The target is an antitoxin of the HigA family, from an addiction module of Pseudomonadota, and the sequence used may represent just one domain of the protein. The binder is a nanobody, directed at a site where helical surface meets a neighbouring loop. Numbering runs sequentially along each chain and follows no antibody scheme.

Target sequence: MRTITRNAGIRQHNPPHPGEVLAGLWMGPLGLTVTAVADALGVSRKTVSKIVNGGGAITPEMAMRLELAFGASAQSWLGHQSAYDLWQVEQERARLAKQVQRIPQAA

Starting nanobody: EVQLVESGGGLVQPGGSLRLSCAASGGTSIIRIIGWFRQAPGKEREFVAAILVGYGETAYADSVKGRFTISADNSKNTAYLQMNSLKPEDTAVYYCAKSDDGTYTDWGQGTLVTVSS

Modelled complex:
Amino acid sequence: MRTITRNAGIRQHNPPHPGEVLAGLWMGPLGLTVTAVADALGVSRKTVSKIVNGGGAITPEMAMRLELAFGASAQSWLGHQSAYDLWQVEQERARLAKQVQRIPQAA
Amino acid sequence: EVQLVESGGGLVQPGGSLRLSCAASGGTSIIRIIGWFRQAPGKEREFVAAILVGYGETAYADSVKGRFTISADNSKNTAYLQMNSLKPEDTAVYYCAKSDDGTYTDWGQGTLVTVSS
Repeated sequence: MRTITRNAGIRQHNPPHPGEVLAGLWMGPLGLTVTAVADALGVSRKTVSKIVNGGGAITPEMAMRLELAFGASAQSWLGHQSAYDLWQVEQERARLAKQVQRIPQAA
Repeated sequence: EVQLVESGGGLVQPGGSLRLSCAASGGTSIIRIIGWFRQAPGKEREFVAAILVGYGETAYADSVKGRFTISADNSKNTAYLQMNSLKPEDTAVYYCAKSDDGTYTDWGQGTLVTVSS
């Protein structure tokens, strides 16, 4: 029987929202405005602005659009989103632990 | 407030190497993105390299790809720029900067790199 939970690796403390990565590693360095990015991605400026400001999530479709536009893999973008989302939930660990019971497992 | 101090600049011949350091101190925020920028006399400040600390993801200006390497040491709150195969056009004041929410807001005072015979 395989172990269901393995070493999940070391989670980063308070990882950045993917929008910070987009703005800090791509938009700032390349001199790109929200408008230019929205045009390149084929989405509205509001969509890009929400992501950059931390109010919008990277969906799988958006991750693919970003890969096509910038070359950074869709998996990398989804990884940033997942890390951010898990950190937000980690702050609720104690509350969730009161609601969840460990399922006994055969050795 | 984070304070950033660059070091390692100097005079070097073409083809030579230098390693710049950016030491961060003060503040309570975790540094996520550090970038290096440079400004040559009479030119606008331009991007050189940036790193997402902890994940190791990097970005480079085309003019330095393959010659410069950015890295970071989380235990020392320090970022590095290894510059190899230096050219006269790399002559500039090099600044490190910290990004907050995608905007580079905290800057060092700069370190001069001169590449000439």

At the outset, the binder's Arg32 in CDR1 forms a salt bridge with target Glu20 and a hydrogen bond to the backbone of target Asn14. Binder Ile33 and Leu52 cover a largely nonpolar patch that includes target Val21, Gly24 and Leu25, while CDR2 also reaches target His80. All structures and effects on binding described here come from a predictive model, and none has been measured in the laboratory. Each trial tests one substitution against the parent, meaning the best design up to that point.

## Trial 1: Position 59

Changing alanine 59 to asparagine in CDR2 is predicted to strengthen binding greatly. Alanine only grazes target Leu25, whereas asparagine hydrogen bonds to its backbone and packs against both Leu25 and Trp26. The added reach and polar amide probably explain the gain, which comes despite binder Ile33 losing touch with target Glu20. This variant becomes the parent.

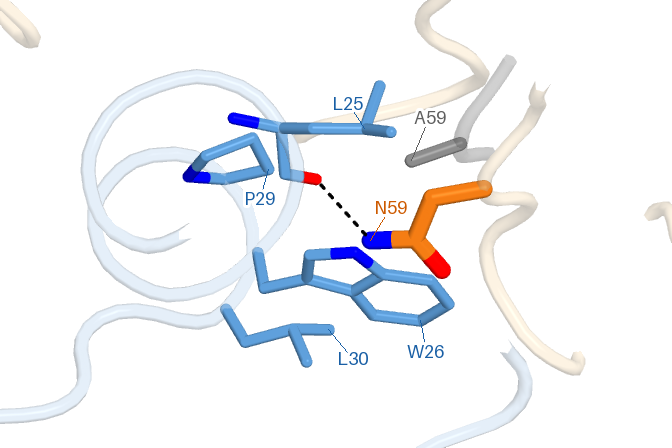
Alanine 59 to asparagine beside target Leu25, Trp26, Pro29 and Leu30, with the old side chain gray, the new one orange and target residues blue. Here and below, any dashes link polar atoms that lie close in one sampled model; a bond that most other predictions lack is treated as absent in the text.

## Trial 2: Position 33

With isoleucine 33 to glutamine in CDR1, predicted binding is much weaker. Isoleucine rests on target Gly24 and Leu25, but glutamine retains only Gly24. The pose shifts and, although some new packing appears, binder Arg32 loses its hydrogen bond to target Asn14. A polar amide seems a poor cover for this nonpolar surface.

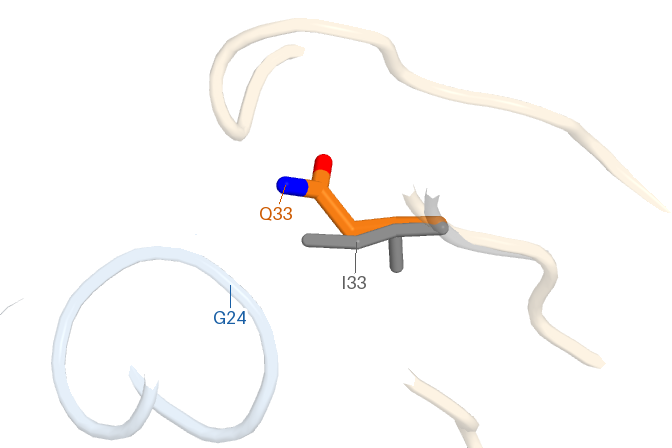
Isoleucine 33 to glutamine near target Gly24, with the old binder laid onto the new pose.

## Trial 3: Position 102

The substitution of glycine 102 to aspartate in CDR3 is inferior by the score. Glycine lightly brushes target Ala23 and Gly24, and aspartate is similarly marginal against Ala23 and Val52. These contacts do not explain the decline, though the loop may benefit from glycine's flexibility.

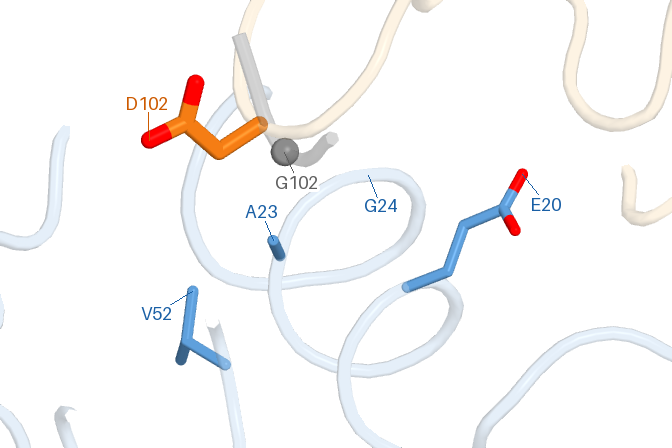
Glycine 102 to aspartate near target Glu20, Ala23, Gly24 and Val52.

## Trial 4: Position 104

Tyrosine 104 to arginine, also in CDR3, is predicted to weaken binding. The tyrosine hydrogen bonds to the backbone of target Gly24 and lies against Pro29, a good partner for an aromatic ring. Arginine makes no lasting contact with the target, which probably accounts for the loss.

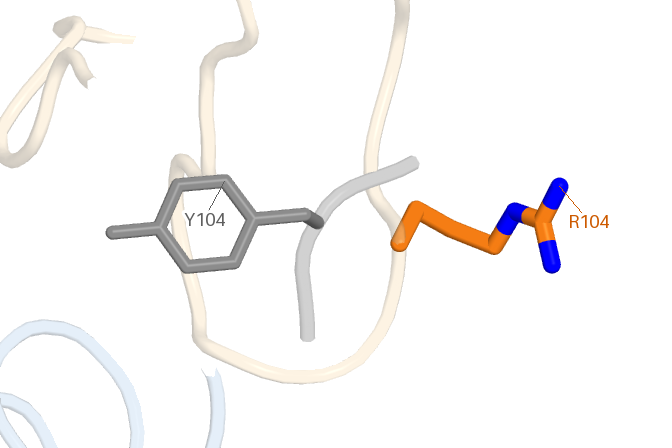
Tyrosine 104 to arginine, with the old binder laid onto the new pose and no target residue near enough to draw.

## Trial 5: Position 51

Changing isoleucine 51 to proline in CDR2 is far inferior by the score. Isoleucine has only a glancing contact with target Leu25, and the variant cannot be placed reliably on the target. Proline restricts the backbone and removes its amide hydrogen, so it may distort the strand supporting CDR2.

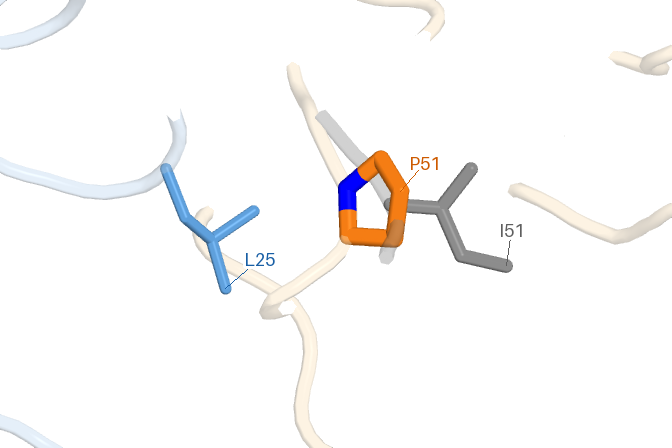
Isoleucine 51 to proline near target Leu25, with the variant laid onto the earlier design's pose.

## Trial 6: Position 57

Predicted binding is much weaker after the substitution of glutamate 57 to proline in CDR2. Glutamate packs against target Leu25 and hydrogen bonds to Ser76 and His80, while proline merely leans on His80. The pose shifts, with binder Tyr55 leaving target His80 for Asn14 and Pro15. Both the lost hydrogen bonds and a stiffer loop may contribute.

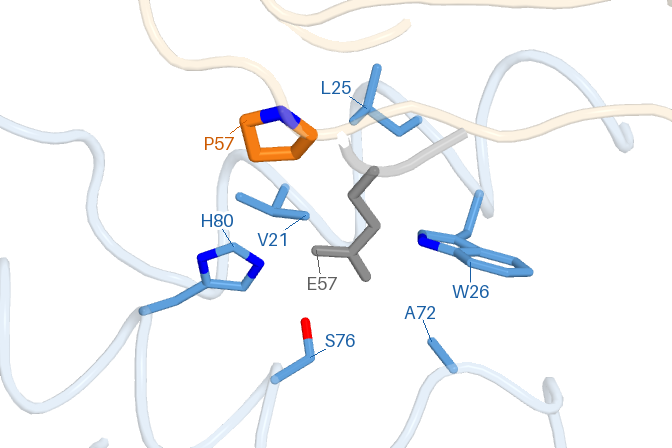
Glutamate 57 to proline among target Val21, Leu25, Trp26, Ala72, Ser76 and His80.

## Trial 7: Position 101

Aspartate 101 to glutamate in CDR3 leaves predicted binding essentially unchanged. The aspartate sits close to the like charge of target Glu20, whereas glutamate avoids that approach but only skims Ala23. Moving the charge without adding packing apparently achieves little, and the parent is retained.

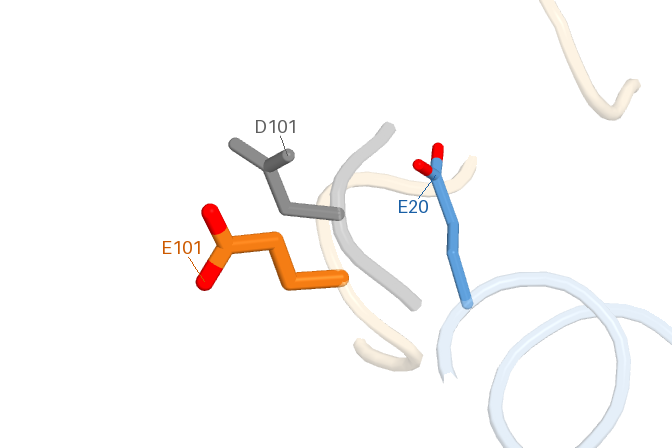
Aspartate 101 to glutamate near target Glu20.

## Trial 8: Position 59

Changing asparagine 59 to arginine is predicted to weaken binding. Arginine preserves both the hydrogen bond to the backbone of target Leu25 and the packing with Leu25 and Trp26, so the contacts offer no explanation. A long, charged side chain may simply be costlier to hold against these nonpolar residues.

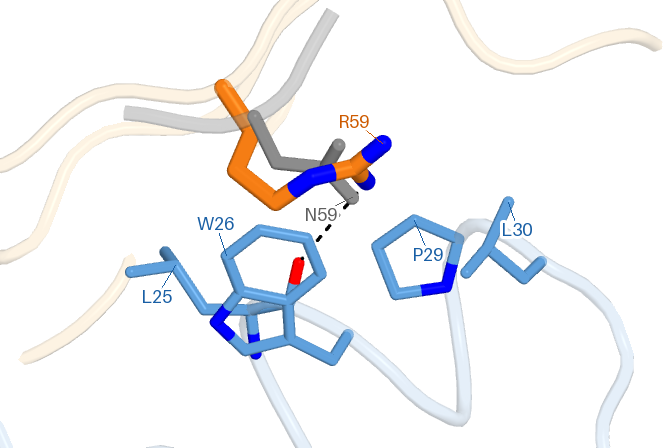
Asparagine 59 to arginine beside target Leu25, Trp26, Pro29 and Leu30.

## Trial 9: Position 57

The substitution of glutamate 57 to aspartate is superior by the score. The shorter side chain gives up packing on target Leu25 yet keeps the hydrogen bonds to Ser76 and His80. Together with the proline result, this suggests that those bonds matter most here, and that aspartate supplies them with less flexibility to restrain. Asp57 is carried forward.

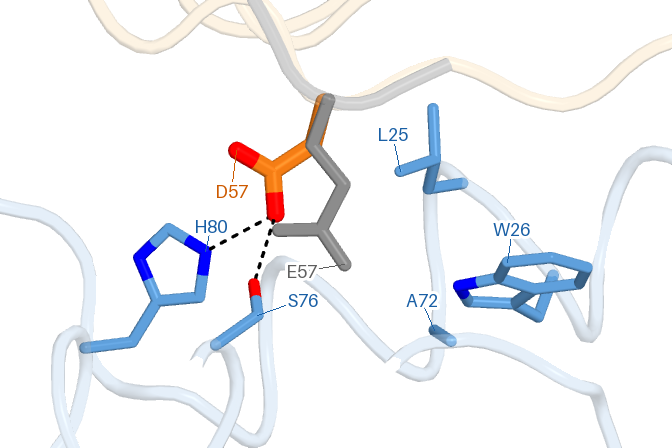
Glutamate 57 to aspartate among target Leu25, Trp26, Ala72, Ser76 and His80.

## Trial 10: Position 50

Alanine 50 to valine in CDR2 scores about level with the parent. Valine turns a faint contact with target Leu25 into proper packing, and binder Ile33, Phe47 and Leu52 also gain contacts. However, binder Asn59 stops packing on target Leu25, so the changes may offset each other. Alanine stays.

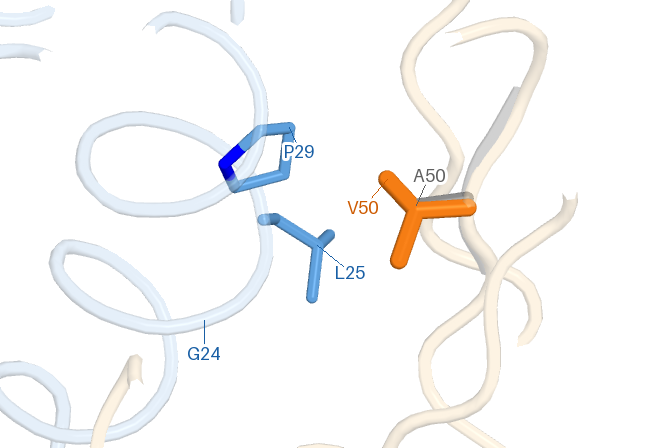
Alanine 50 to valine near target Gly24, Leu25 and Pro29.

## Trial 11: Position 52

Changing leucine 52 to isoleucine in CDR2 is predicted to weaken binding sharply. Isoleucine keeps leucine's contact with target Val21 and adds Leu25. Meanwhile, binder Ile33 trades target Leu25 for Glu20, and binder Arg32 loses its hydrogen bond to target Asn14. Branching closer to the backbone seems to disturb these neighbours, even though size and hydrophobicity are conserved.

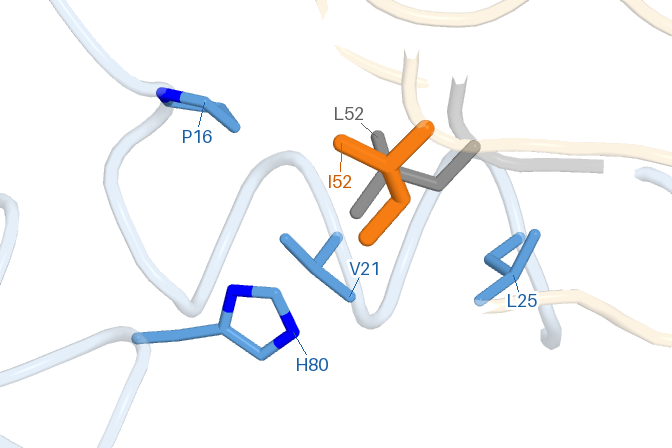
Leucine 52 to isoleucine among target Pro16, Val21, Leu25 and His80.

## Trial 12: Position 52

Leucine 52 to serine is far inferior by the score. Serine touches target Leu25 but abandons Val21. Binder Tyr55 exchanges target Gln12 for Ala83, and binder Asn59 no longer packs on target Leu25. A small polar residue probably leaves the space over the valine poorly filled.

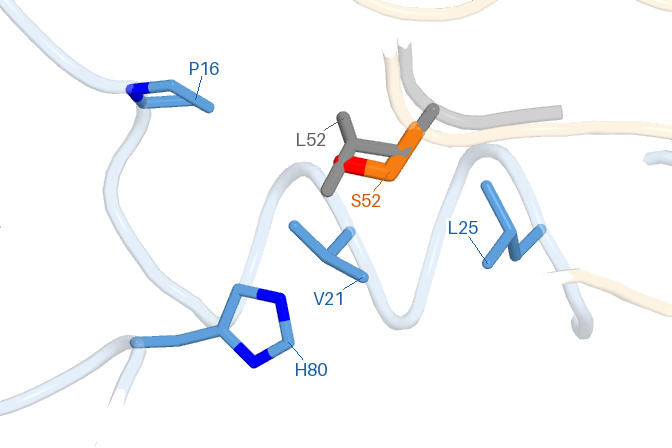
Leucine 52 to serine among target Pro16, Val21, Leu25 and His80.

## Trial 13: Position 101

With aspartate 101 to tryptophan, predicted binding is stronger. The negative charge beside target Glu20 disappears, and the indole ring packs against target His17, Gly19, Glu20, Val52, Asn53 and Gly54. Since glutamate also avoids the close like charge without benefit, the broad new packing is the likelier source of the gain. This design becomes the parent.

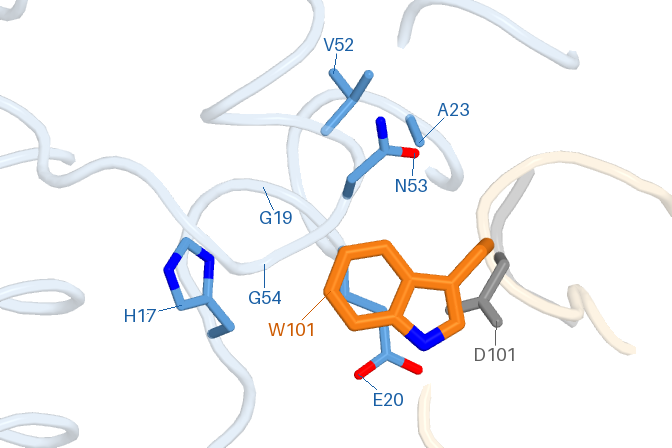
Aspartate 101 to tryptophan among target His17, Gly19, Glu20, Ala23, Val52, Asn53 and Gly54.

## Trial 14: Position 52

The substitution of leucine 52 to arginine is predicted to weaken binding severely. Arginine leaves target Val21 to pack on Pro16 and His80, hydrogen bonding to the latter. Binder Tyr55 loses target Pro16, and binder Asn59 loses its packing on target Leu25. The new polar contact apparently cannot replace leucine's nonpolar fit.

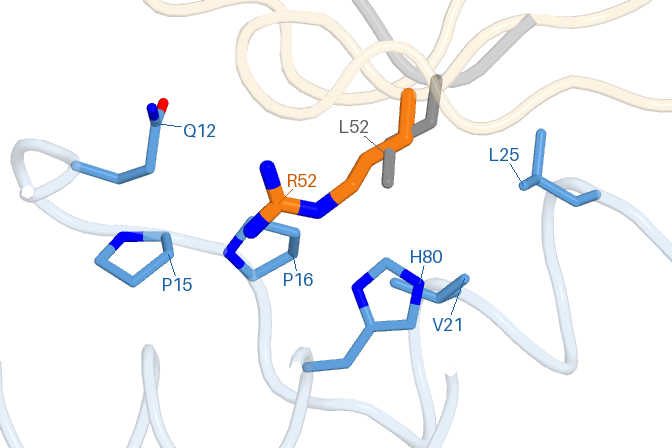
Leucine 52 to arginine among target Gln12, Pro15, Pro16, Val21, Leu25 and His80.

## Trial 15: Position 52

When leucine 52 to serine is tested on the parent carrying Trp101, predicted binding is again much weaker. Serine only brushes target Pro16, Val21, Leu25 and His80, and binder Ile33 and Asn59 both stop packing on target Leu25. New hydrogen bonds from binder Arg32 and Tyr55 do not compensate, suggesting that leucine helps organise the surrounding patch.

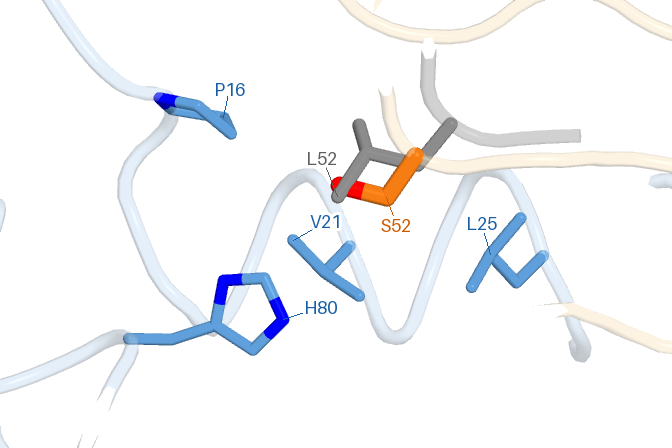
Leucine 52 to serine, shown with target Pro16, Val21, Leu25 and His80.

## Trial 16: Position 99

Changing serine 99 to phenylalanine in CDR3 is greatly inferior by the score. Serine scarcely meets target Gly24, whereas the ring presses on Glu20, Ala23 and Gly24. The pose shifts, drawing binder Trp101 off target His17 and Gly19, and binder Ile33 off target Leu25. The added bulk appears to displace more useful contacts than it creates.

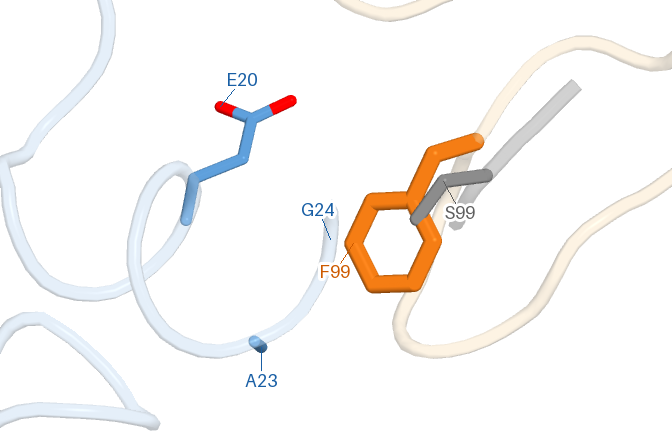
Serine 99 to phenylalanine against target Glu20, Ala23 and Gly24.

## Trial 17: Position 104

Tyrosine 104 to arginine is predicted to weaken binding in this parent too. Arginine finds no stable partner, forfeiting the hydrogen bond to target Gly24 and the packing on Pro29. Binder Trp101 also leaves target His17, Gly19 and Glu20 and picks up Pro29, so the tyrosine may help hold CDR3 in place.

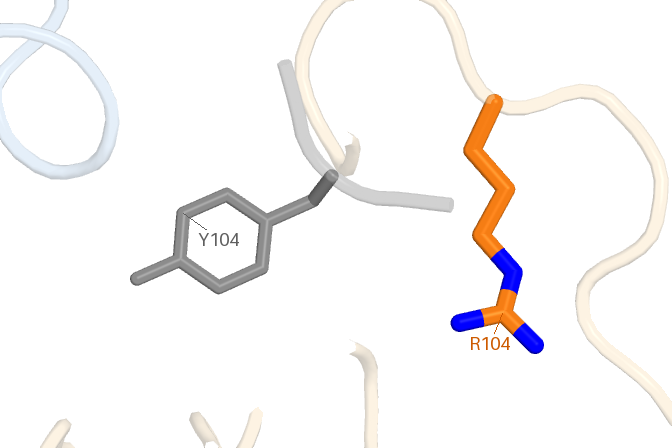
Tyrosine 104 to arginine, with the old binder laid onto the new pose and every target residue too distant to draw.

## Trial 18: Position 58

Predicted binding shows no appreciable change with threonine 58 to aspartate in CDR2. Both residues make only slight contact with target Leu25 and Trp26, which probably explains the tolerance, although binder Asn59 loses its packing on target Leu25. Threonine is kept.

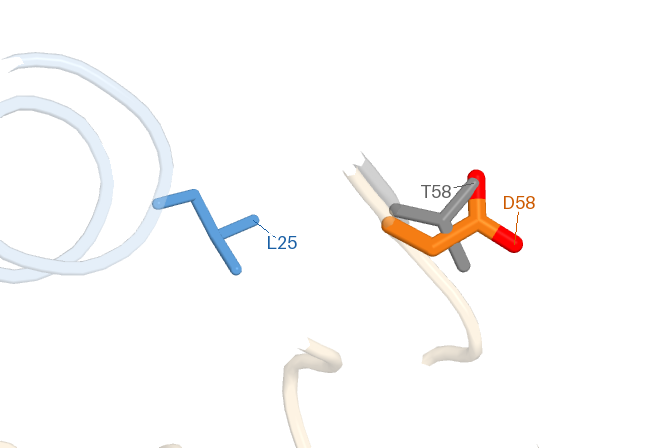
Threonine 58 to aspartate near target Leu25.

## Trial 19: Position 59

Returning asparagine 59 to alanine is inferior by the score. Alanine still packs on target Leu25, but it cannot make the backbone hydrogen bond and does not pack on Trp26. This supports the inference that the asparagine side chain continues to contribute alongside the later substitutions.

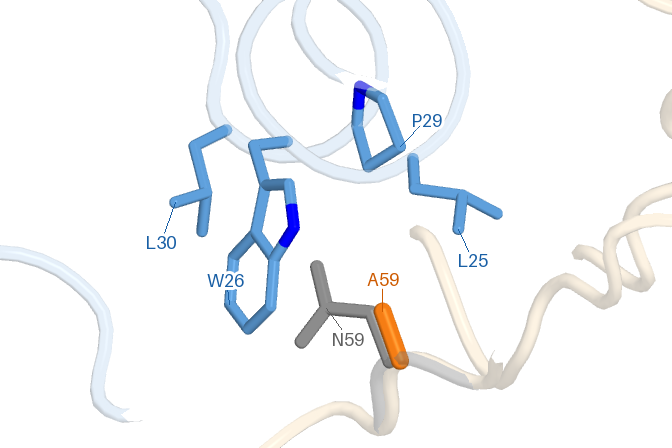
Asparagine 59 to alanine beside target Leu25, Trp26, Pro29 and Leu30.

## The resulting design and what the target favors

The best design overall is that of trial 13, combining alanine 59 to asparagine, glutamate 57 to aspartate and aspartate 101 to tryptophan. Its predicted binding is far stronger than that of the starting nanobody, and its interface is modelled with confidence.

Final nanobody: EVQLVESGGGLVQPGGSLRLSCAASGGTSIIRIIGWFRQAPGKEREFVAAILVGYGDTNYADSVKGRFTISADNSKNTAYLQMNSLKPEDTAVYYCAKSDWGTYTDWGQGTLVTVSS

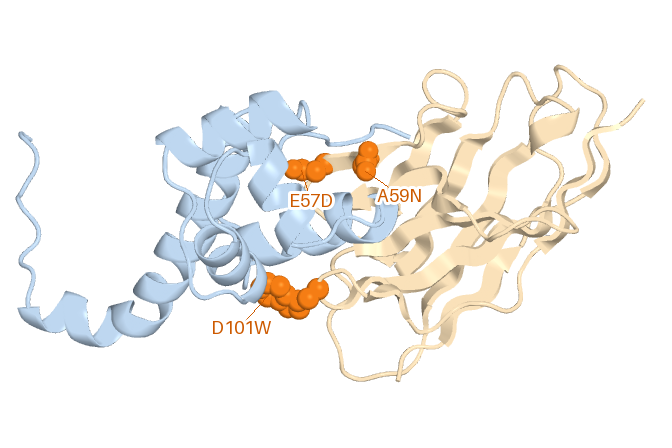
The whole final complex, with the target pale blue, the binder pale orange and side chains that differ from the start as orange spheres.

The predictions favor a closely fitted nonpolar centre, with binder Ile33 over target Gly24 and Leu25, and binder Leu52 on target Val21. Around it they favor short polar side chains: aspartate at binder position 57 for target Ser76 and His80, and asparagine at 59 for the backbone of target Leu25. In CDR3, aromatic residues are preferred, with tryptophan at 101 spreading over the surface around target Glu20 and Val52, and tyrosine at 104 engaging target Gly24 and Pro29. Binder Arg32, Phe47 and Tyr55 complete the modelled interface at target Glu20, Pro29 and His80 respectively, though none is varied here.

On the binder, the predictions argue against polar residues at 33 and 52, against even isoleucine at 52, and against proline at 51 or 57. They also disfavor bulk at 99, aspartate at 102 and arginine at 59 or 104. Added contacts appear to help on this target only when the existing ones stay in place.